The target was a ChrR-like cupin domain-containing protein.

Target sequence: MIPSLEGWEIGRAQGIDWSPWGQEGNARAKVIGSADGYFVALVEADAGYRGTPHEHKYAEFFYLLAGQIRNQGQVLAAGDGYAAAAGSTHEDFEALTPSTYLSIFKI

Starting minibinder sequence: SPPREENIRQARMLARMFKENEPDIDSELLTFMINFLGRVLGIKYPKRLKMTLEEHRAIVRELVRRLEAFLN

Modelled complex:
């Protein structure tokens, strides 16, 4: 039996080019895939990259693969992550070191 | 450089997501779409002035139109 991939989207990161992320030229991203309105973004940020403050209409998930970041006063190291409920505040995202992470969010 | 097939797949995904969700897409994601779709199509948009949300949306709409024409 051949397994079905209907509804799947596979992103092979080695075949995807980095594209600028944010407004300051200090981060880049690859979108690995999307399903049901959610995006899986792989982000590579330079130290000092700051995320734009905003409120999310939907939950957001985050996992740090390398480096250190701060968000909402919490410092995370590689292997750490979070889930943030819809309506939560994200005002304090900063990459404290060069960092690589997954951000999973919905529009 | 990496194989372009995955860039085409990502471009198709972004185009579909834009068409399905365009009223709700914020300027940060629209900017990412402009940069990515522009590169796939060989079109650069110089950073000159801060664009409104609708200006971002109009640019992405045109890039999606061109992408769909390119892929047909």
């Amino acid at each position: 039996m051949i397994p079905s991939l209907e509804g799947w989207e596979i992103g092979r990161a080695q075949g995807i080019d980095w594209s600028p992320w944010g407004q300051e030229g200090n981060a880049r991203a690859k979108v690995i895939g999307s399903a049901d309105g959610y995006f899986v973004a792989l982000v590579e940020a330079d130290a000092g990259y700051r995320g734009t403050p905003h409120e999310h209409k939907y939950a957001e998930f985050f996992y740090l693969l390398a480096g250190q970041i701060r968000n909402q006063g919490q410092v995370l190291a590689a292997g750490d992550g979070y889930a943030a409920a819809a309506g939560s505040t994200h005002e304090d995202f900063e990459a404290l070191t060069p960092s690589t992470y997954l951000s999973i969010f919905k529009i | 450089s990496p194989p372009r097939e995955e860039n085409i797949r990502q471009a198709r995904m972004l185009a579909r997501m834009f068409k399905e969700n365009e009223p709700d897409i914020d300027s940060e994601l629209l900017t990412f779409m402009i940069n990515f779709l522009g590169r796939v199509l060989g079109i650069k948009y110089p950073k000159r002035l801060k664009m409104t949300l609708e200006e971002h949306r109009a640019i992405v709409r045109e890039l999606v139109r061109r992408l769909e024409a390119f892929l047909n």

All structures and binding effects were computed rather than measured, and may be in error.

When D24E was introduced into the starting design, which served as the first template, predicted binding was essentially unchanged. The edit lengthened an acidic side chain in binder helix 1 by one methylene group. Neither design could be placed reliably on the target, so there were no contacts to compare. The template was retained.

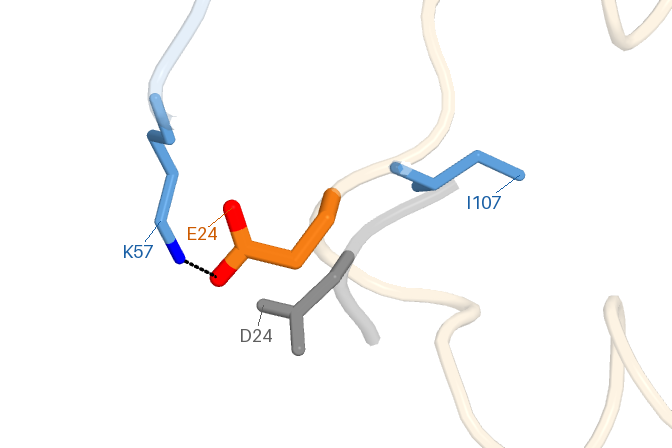
D24E with target Lys57 and Ile107, showing the old side chain in gray, the new one in orange and target residues in blue. Only one of the repeated predictions is pictured each time, with dashes for its possible hydrogen bonds; the discussion ignores those that don't recur across predictions.

The predicted affinity of the R9K candidate came out ahead of the template's. With lysine replacing arginine in helix 1, the binder kept its charge and now adopted a well-defined pose. Binder Lys9 made no consistent contact with the target, however, so its contacts did not explain the gain. This candidate became the template.

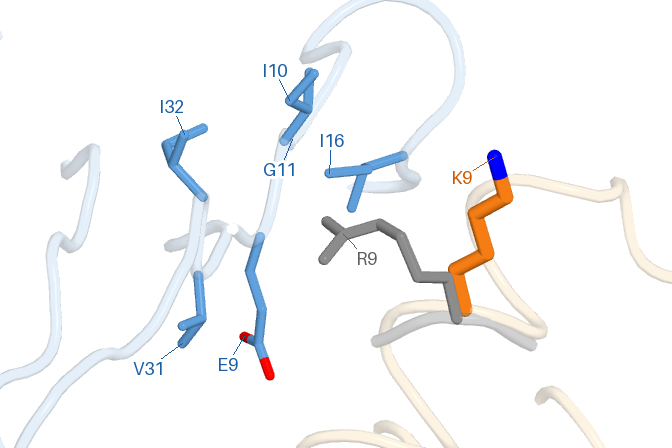
R9K with target Glu9, Ile10, Gly11, Ile16, Val31 and Ile32.

Under D24P, the modelled affinity moved downward. Binder Asp24 had only grazed target Ile107, yet with proline in its place the complex had no dependable arrangement. Proline lacks a backbone amide hydrogen and restricts backbone geometry, so the cost probably lay in disturbing the end of helix 1. The edit was dropped.

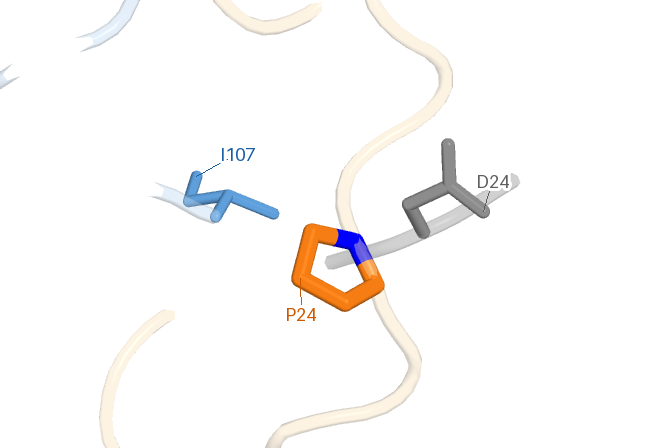
D24P, superimposed on the template's pose, with target Ile107.

Introducing N35H into helix 2 left predicted binding about where it had been. Binder His35 rested against target Pro20, as Asn35 had, suggesting that either an amide or an imidazole could cover the proline ring. Elsewhere, binder Glu28 gained a hydrogen bond to the backbone of target Thr52 and binder Thr31 met target Gly22, while binder Asn7 and Met13 lost their packing on target Asp17 and Gly33, respectively. The template kept Asn35.

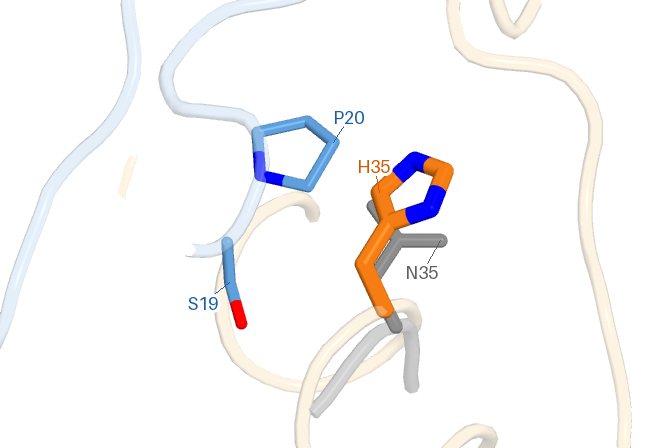
N35H with target Ser19 and Pro20.

Set against the template, the F32I candidate fell behind in computed affinity. Binder Phe32, in helix 2, had lain against target Ser19, Trp21, Ala29 and Val31, whereas the isoleucine variant could not be positioned with confidence. A smaller, branched side chain presumably could not span this largely nonpolar patch as the flat ring did. Phe32 was retained.

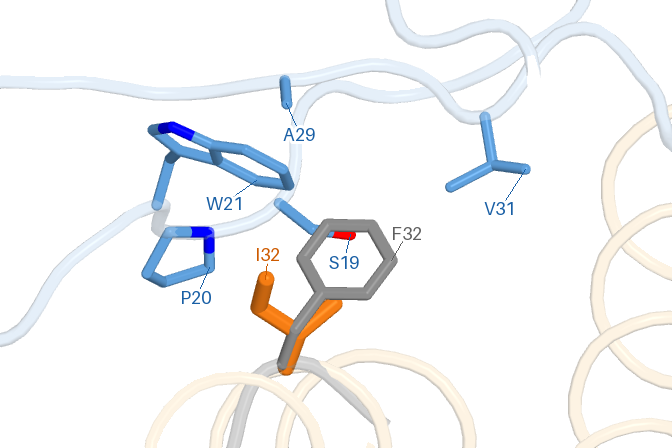
F32I with target Ser19, Pro20, Trp21, Ala29 and Val31.

Under R4S, the binder's predicted affinity hardly moved. Arg4, in the binder's N-terminal loop, had formed a salt bridge with target Asp17, and Ser4 instead hydrogen-bonded to the backbone of target Gly15. A hydrogen bond from binder Glu28 to target Thr52 was also lost. The new polar contact appeared to compensate for the salt bridge, but the edit was not carried forward.

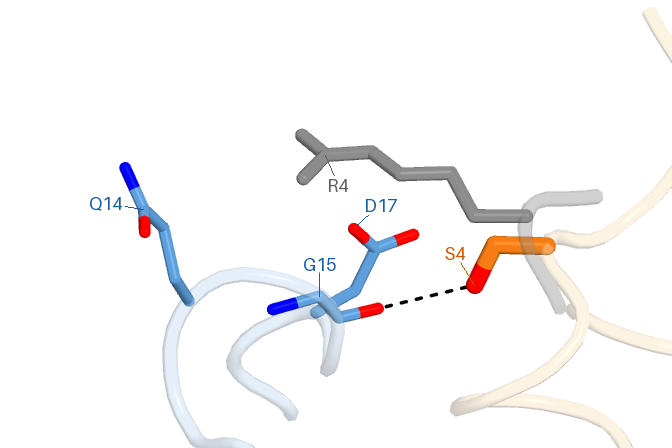
R4S with target Gln14, Gly15 and Asp17.

When R39V was introduced into the template, binding was predicted to weaken. Binder Arg39 had reached from helix 2 to hydrogen-bond with the backbone of target Trp18, and no reliable pose was obtained with valine. A short hydrocarbon side chain cannot donate such a bond, which may have cost the helix an anchor on the target loop. The template was unchanged.

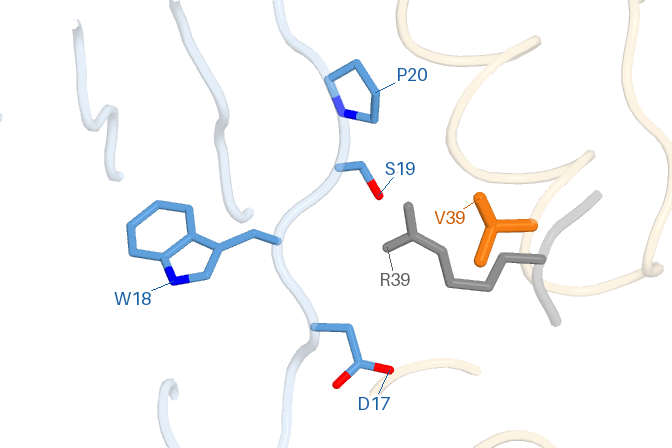
R39V with target Asp17, Trp18, Ser19 and Pro20.

The modelled affinity of the R4P candidate came out behind that of the template. The edit removed the salt bridge between binder Arg4 and target Asp17 and left the binder's placement uncertain. Unlike serine, proline had no hydrogen-bond donor to offer in exchange, and it may also have constrained the loop unfavorably. Arg4 stayed.

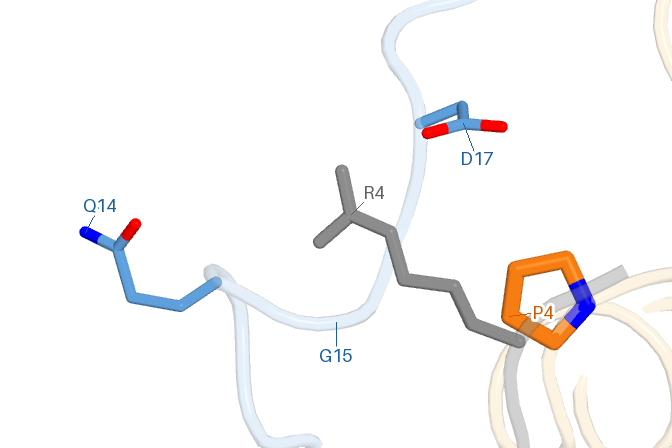
R4P with target Gln14, Gly15 and Asp17.

Under M13I, the predicted affinity moved upward. Binder Met13, in helix 1, had contacted target Glu9, Val31 and Gly33, while Ile13 lay against target Glu9 and Phe39. Binder Glu6 also gained packing on target Ile16, and binder Gln10 on target Lys30. The shorter, less flexible hydrophobic side chain may have seated the helix better against the target's strands. M13I joined R9K in the template.

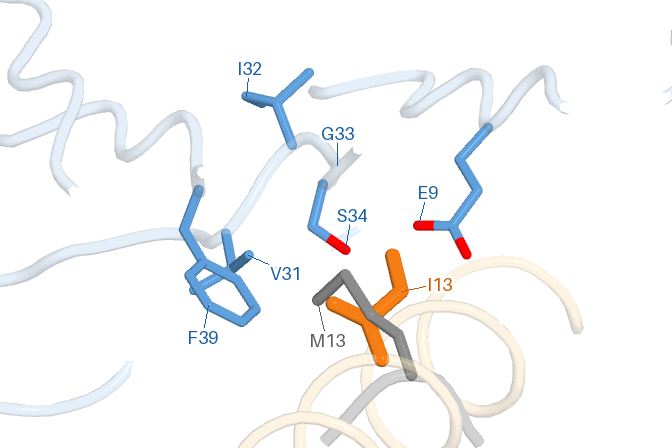
M13I with target Glu9, Val31, Ile32, Gly33, Ser34 and Phe39.

Placing R4L in this template weakened predicted binding. Binder Arg4 had rested on target Gly15 and paired with the charge of target Asp17, but Leu4 only brushed these residues. Packing of binder Gln10 on target Lys30 and of binder Leu14 on target Val31 also disappeared. Together with the serine and proline results, this suggested that position 4 needed a side chain capable of polar bonding to the target loop. The edit was discarded.

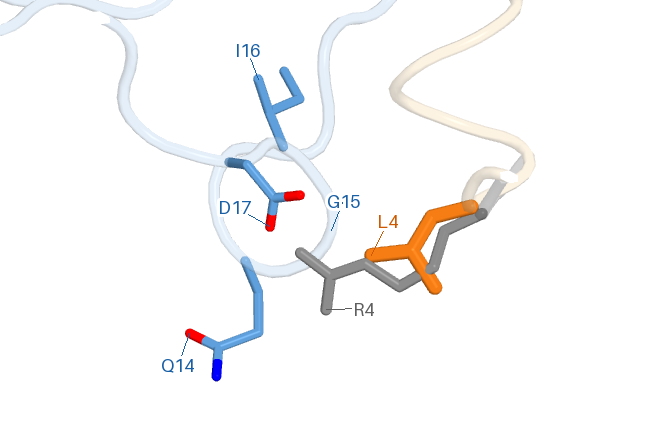
R4L with target Gln14, Gly15, Ile16 and Asp17.

The F36L candidate came out even with the template in computed affinity. Binder Phe36, in helix 2, had touched target Ile16 and Ser19, and leucine kept only the latter contact. Binder Ile13 gained packing on target Val31, while binder Glu6, Gln10 and Leu14 lost theirs on target Arg12, Lys30 and Val31, respectively. The aromatic ring thus seemed dispensable here, in contrast to position 32. The template stayed as it was.

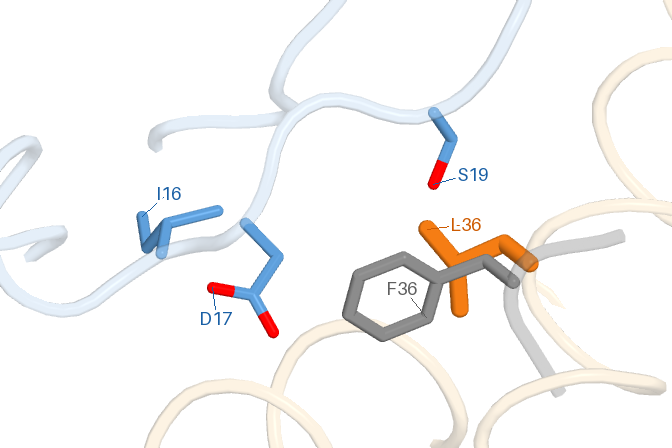
F36L with target Ile16, Asp17 and Ser19.

Under D24E+F36A, the predicted affinity rose sharply. Binder Glu24 preserved the salt bridge that Asp24 made with target Lys57 in this template and added packing on target Ile107. Binder Ala36 gave up the phenylalanine's contact with target Ile16 and scarcely reached target Ser19. Elsewhere, binder Arg4 gained packing on target Asp17 and binder Ile13 on target Val31 and Gly33, while binder Gln10 lost its packing on target Ile16 and Lys30.

The longer acid may have reached its partners more easily, and reduced bulk at position 36 may have let the helices settle closer to the target. Neither edit could be credited alone, since F36A was not tested separately and D24E had been neutral in the poorly defined starting complex. Both were carried into the template.

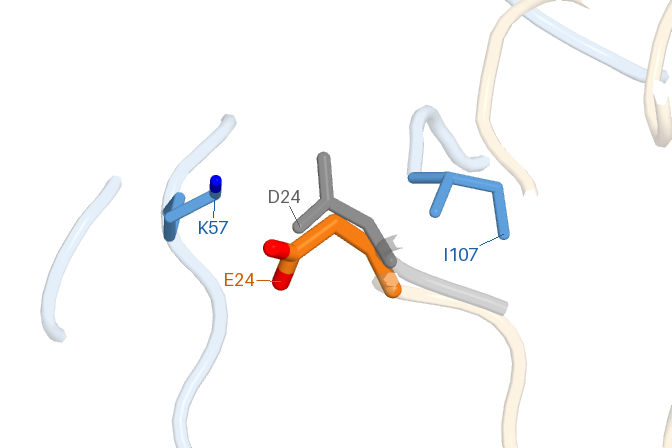
D24E with target Lys57 and Ile107.

When F32Y was introduced, predicted binding was greatly weakened. Like Phe32, binder Tyr32 lay against target Ser19, Trp21, Ala29, Lys30 and Val31. It added a hydrogen bond to the backbone of target Val31, and its own backbone bonded to that of target Pro20. Binder Ile25, Glu28 and Leu29 gained contacts with target Ile107, Thr52 and Phe39, respectively. Against this, binder Arg4 lost its packing on target Asp17, and binder Glu6 lost its packing and hydrogen bonding with target Arg12.

The local contacts did not account for so large a decline. Burying a hydroxyl in a nonpolar site may have been costly, or may have shifted the binder enough to loosen its N-terminal end. The template kept Phe32.

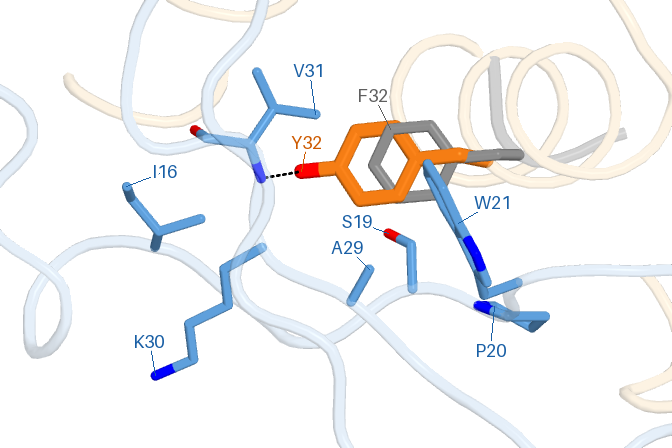
F32Y with target Ser19, Pro20, Trp21, Ala29, Lys30 and Val31.

The modelled affinity of the K9R candidate was about level with the template's. Binder Lys9 by now hydrogen-bonded to the backbone of target Ile10, which the restored arginine only skimmed, and binder Thr31 lost a hydrogen bond to target Gln23. The earlier advantage of lysine therefore appeared to depend on the rest of the sequence, perhaps mattering less once other positions held the binder in place. Lys9 remained in the template.

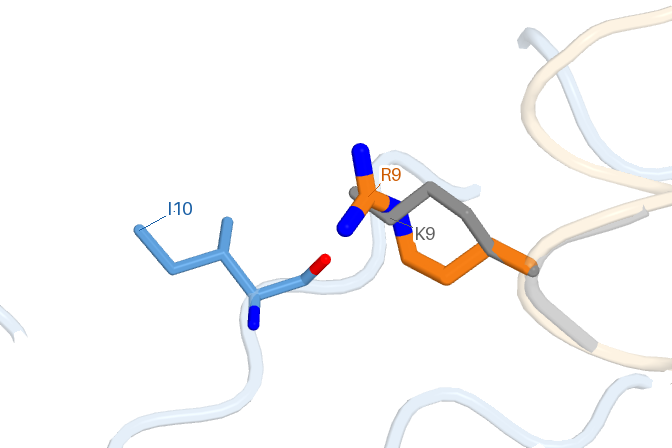
K9R with target Ile10.

Under E28H, the computed affinity held roughly steady. Binder Glu28, in helix 2, had lain against target Trp21 and Gly22 and hydrogen-bonded to target Tyr49. His28 kept only the contact with Gly22, and binder Ile13 lost its packing on target Val31. The lost interactions may have contributed little, as is common for hydrogen bonds that compete with water. The edit was not adopted.

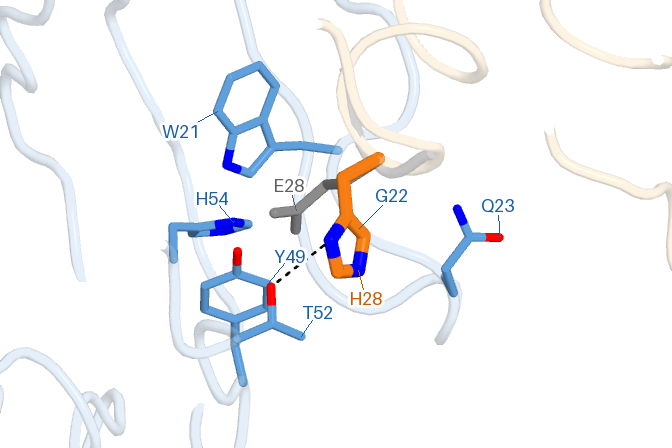
E28H with target Trp21, Gly22, Gln23, Tyr49, Thr52 and His54.

When E6R was introduced into helix 1, binding was predicted to be far weaker. Binder Glu6 had hydrogen-bonded to the backbone of target Arg12 and fitted against target Arg12, Gly15 and Ile16. Arg6 lost the hydrogen bond and the Ile16 contact, and brought its positive charge close to that of target Arg12. Binder Arg4 also lost its hydrogen bond to the backbone of target Gln14 and its packing on target Gly15 and Asp17. Charge repulsion probably unsettled this end of the binder, and the edit was rejected.

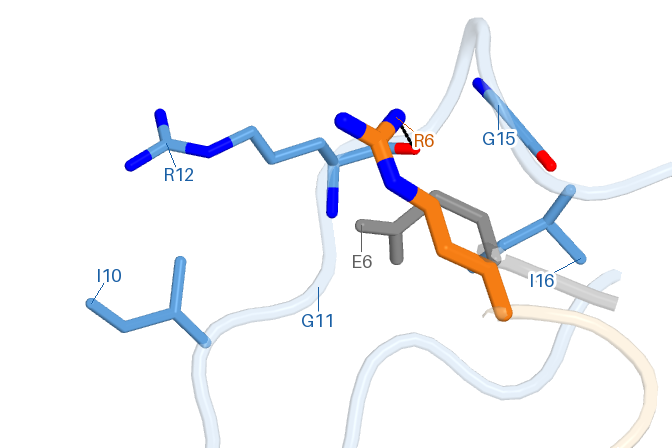
E6R with target Ile10, Gly11, Arg12, Gly15 and Ile16.

The best design overall carried R9K+M13I+D24E+F36A. It ranked far above the starting design in predicted binding, and its interface was modelled with confidence.

Final sequence: SPPREENIKQARILARMFKENEPEIDSELLTFMINALGRVLGIKYPKRLKMTLEEHRAIVRELVRRLEAFLN

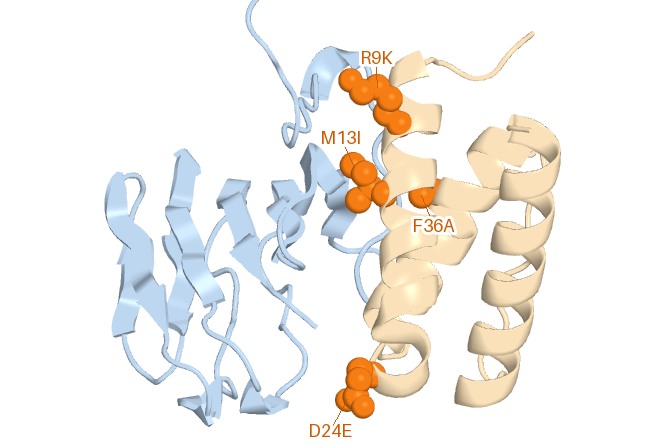
The final complex, with the target in pale blue, the binder in pale orange and the side chains that differ from the start as orange spheres.

The predictions favored a binder with a closely fitted nonpolar center and complementary polar groups around it. At the center, binder Phe32 covered the patch around target Trp21, Ala29 and Val31, where phenylalanine outperformed both isoleucine and tyrosine. Isoleucine was preferred to methionine at binder position 13, against target Val31, Gly33 and Phe39. Along the target loop from Arg12 to Ser19, the favored binder residues were glutamate at position 6, a hydrogen-bonding residue such as arginine or serine at position 4, and the long donor arginine at position 39. Glutamate at binder position 24, beside target Lys57 and Ile107, was favored in combination with a small alanine at position 36. Lysine at binder position 9 matched or bettered arginine depending on the background, and positions 28 and 35 tolerated histidine.

The predictions argued most strongly against a positive charge at binder position 6, next to target Arg12, and against a hydroxyl on the ring at binder position 32. They also disfavored proline at binder positions 4 and 24, and aliphatic side chains in place of the polar contacts at positions 4 and 39.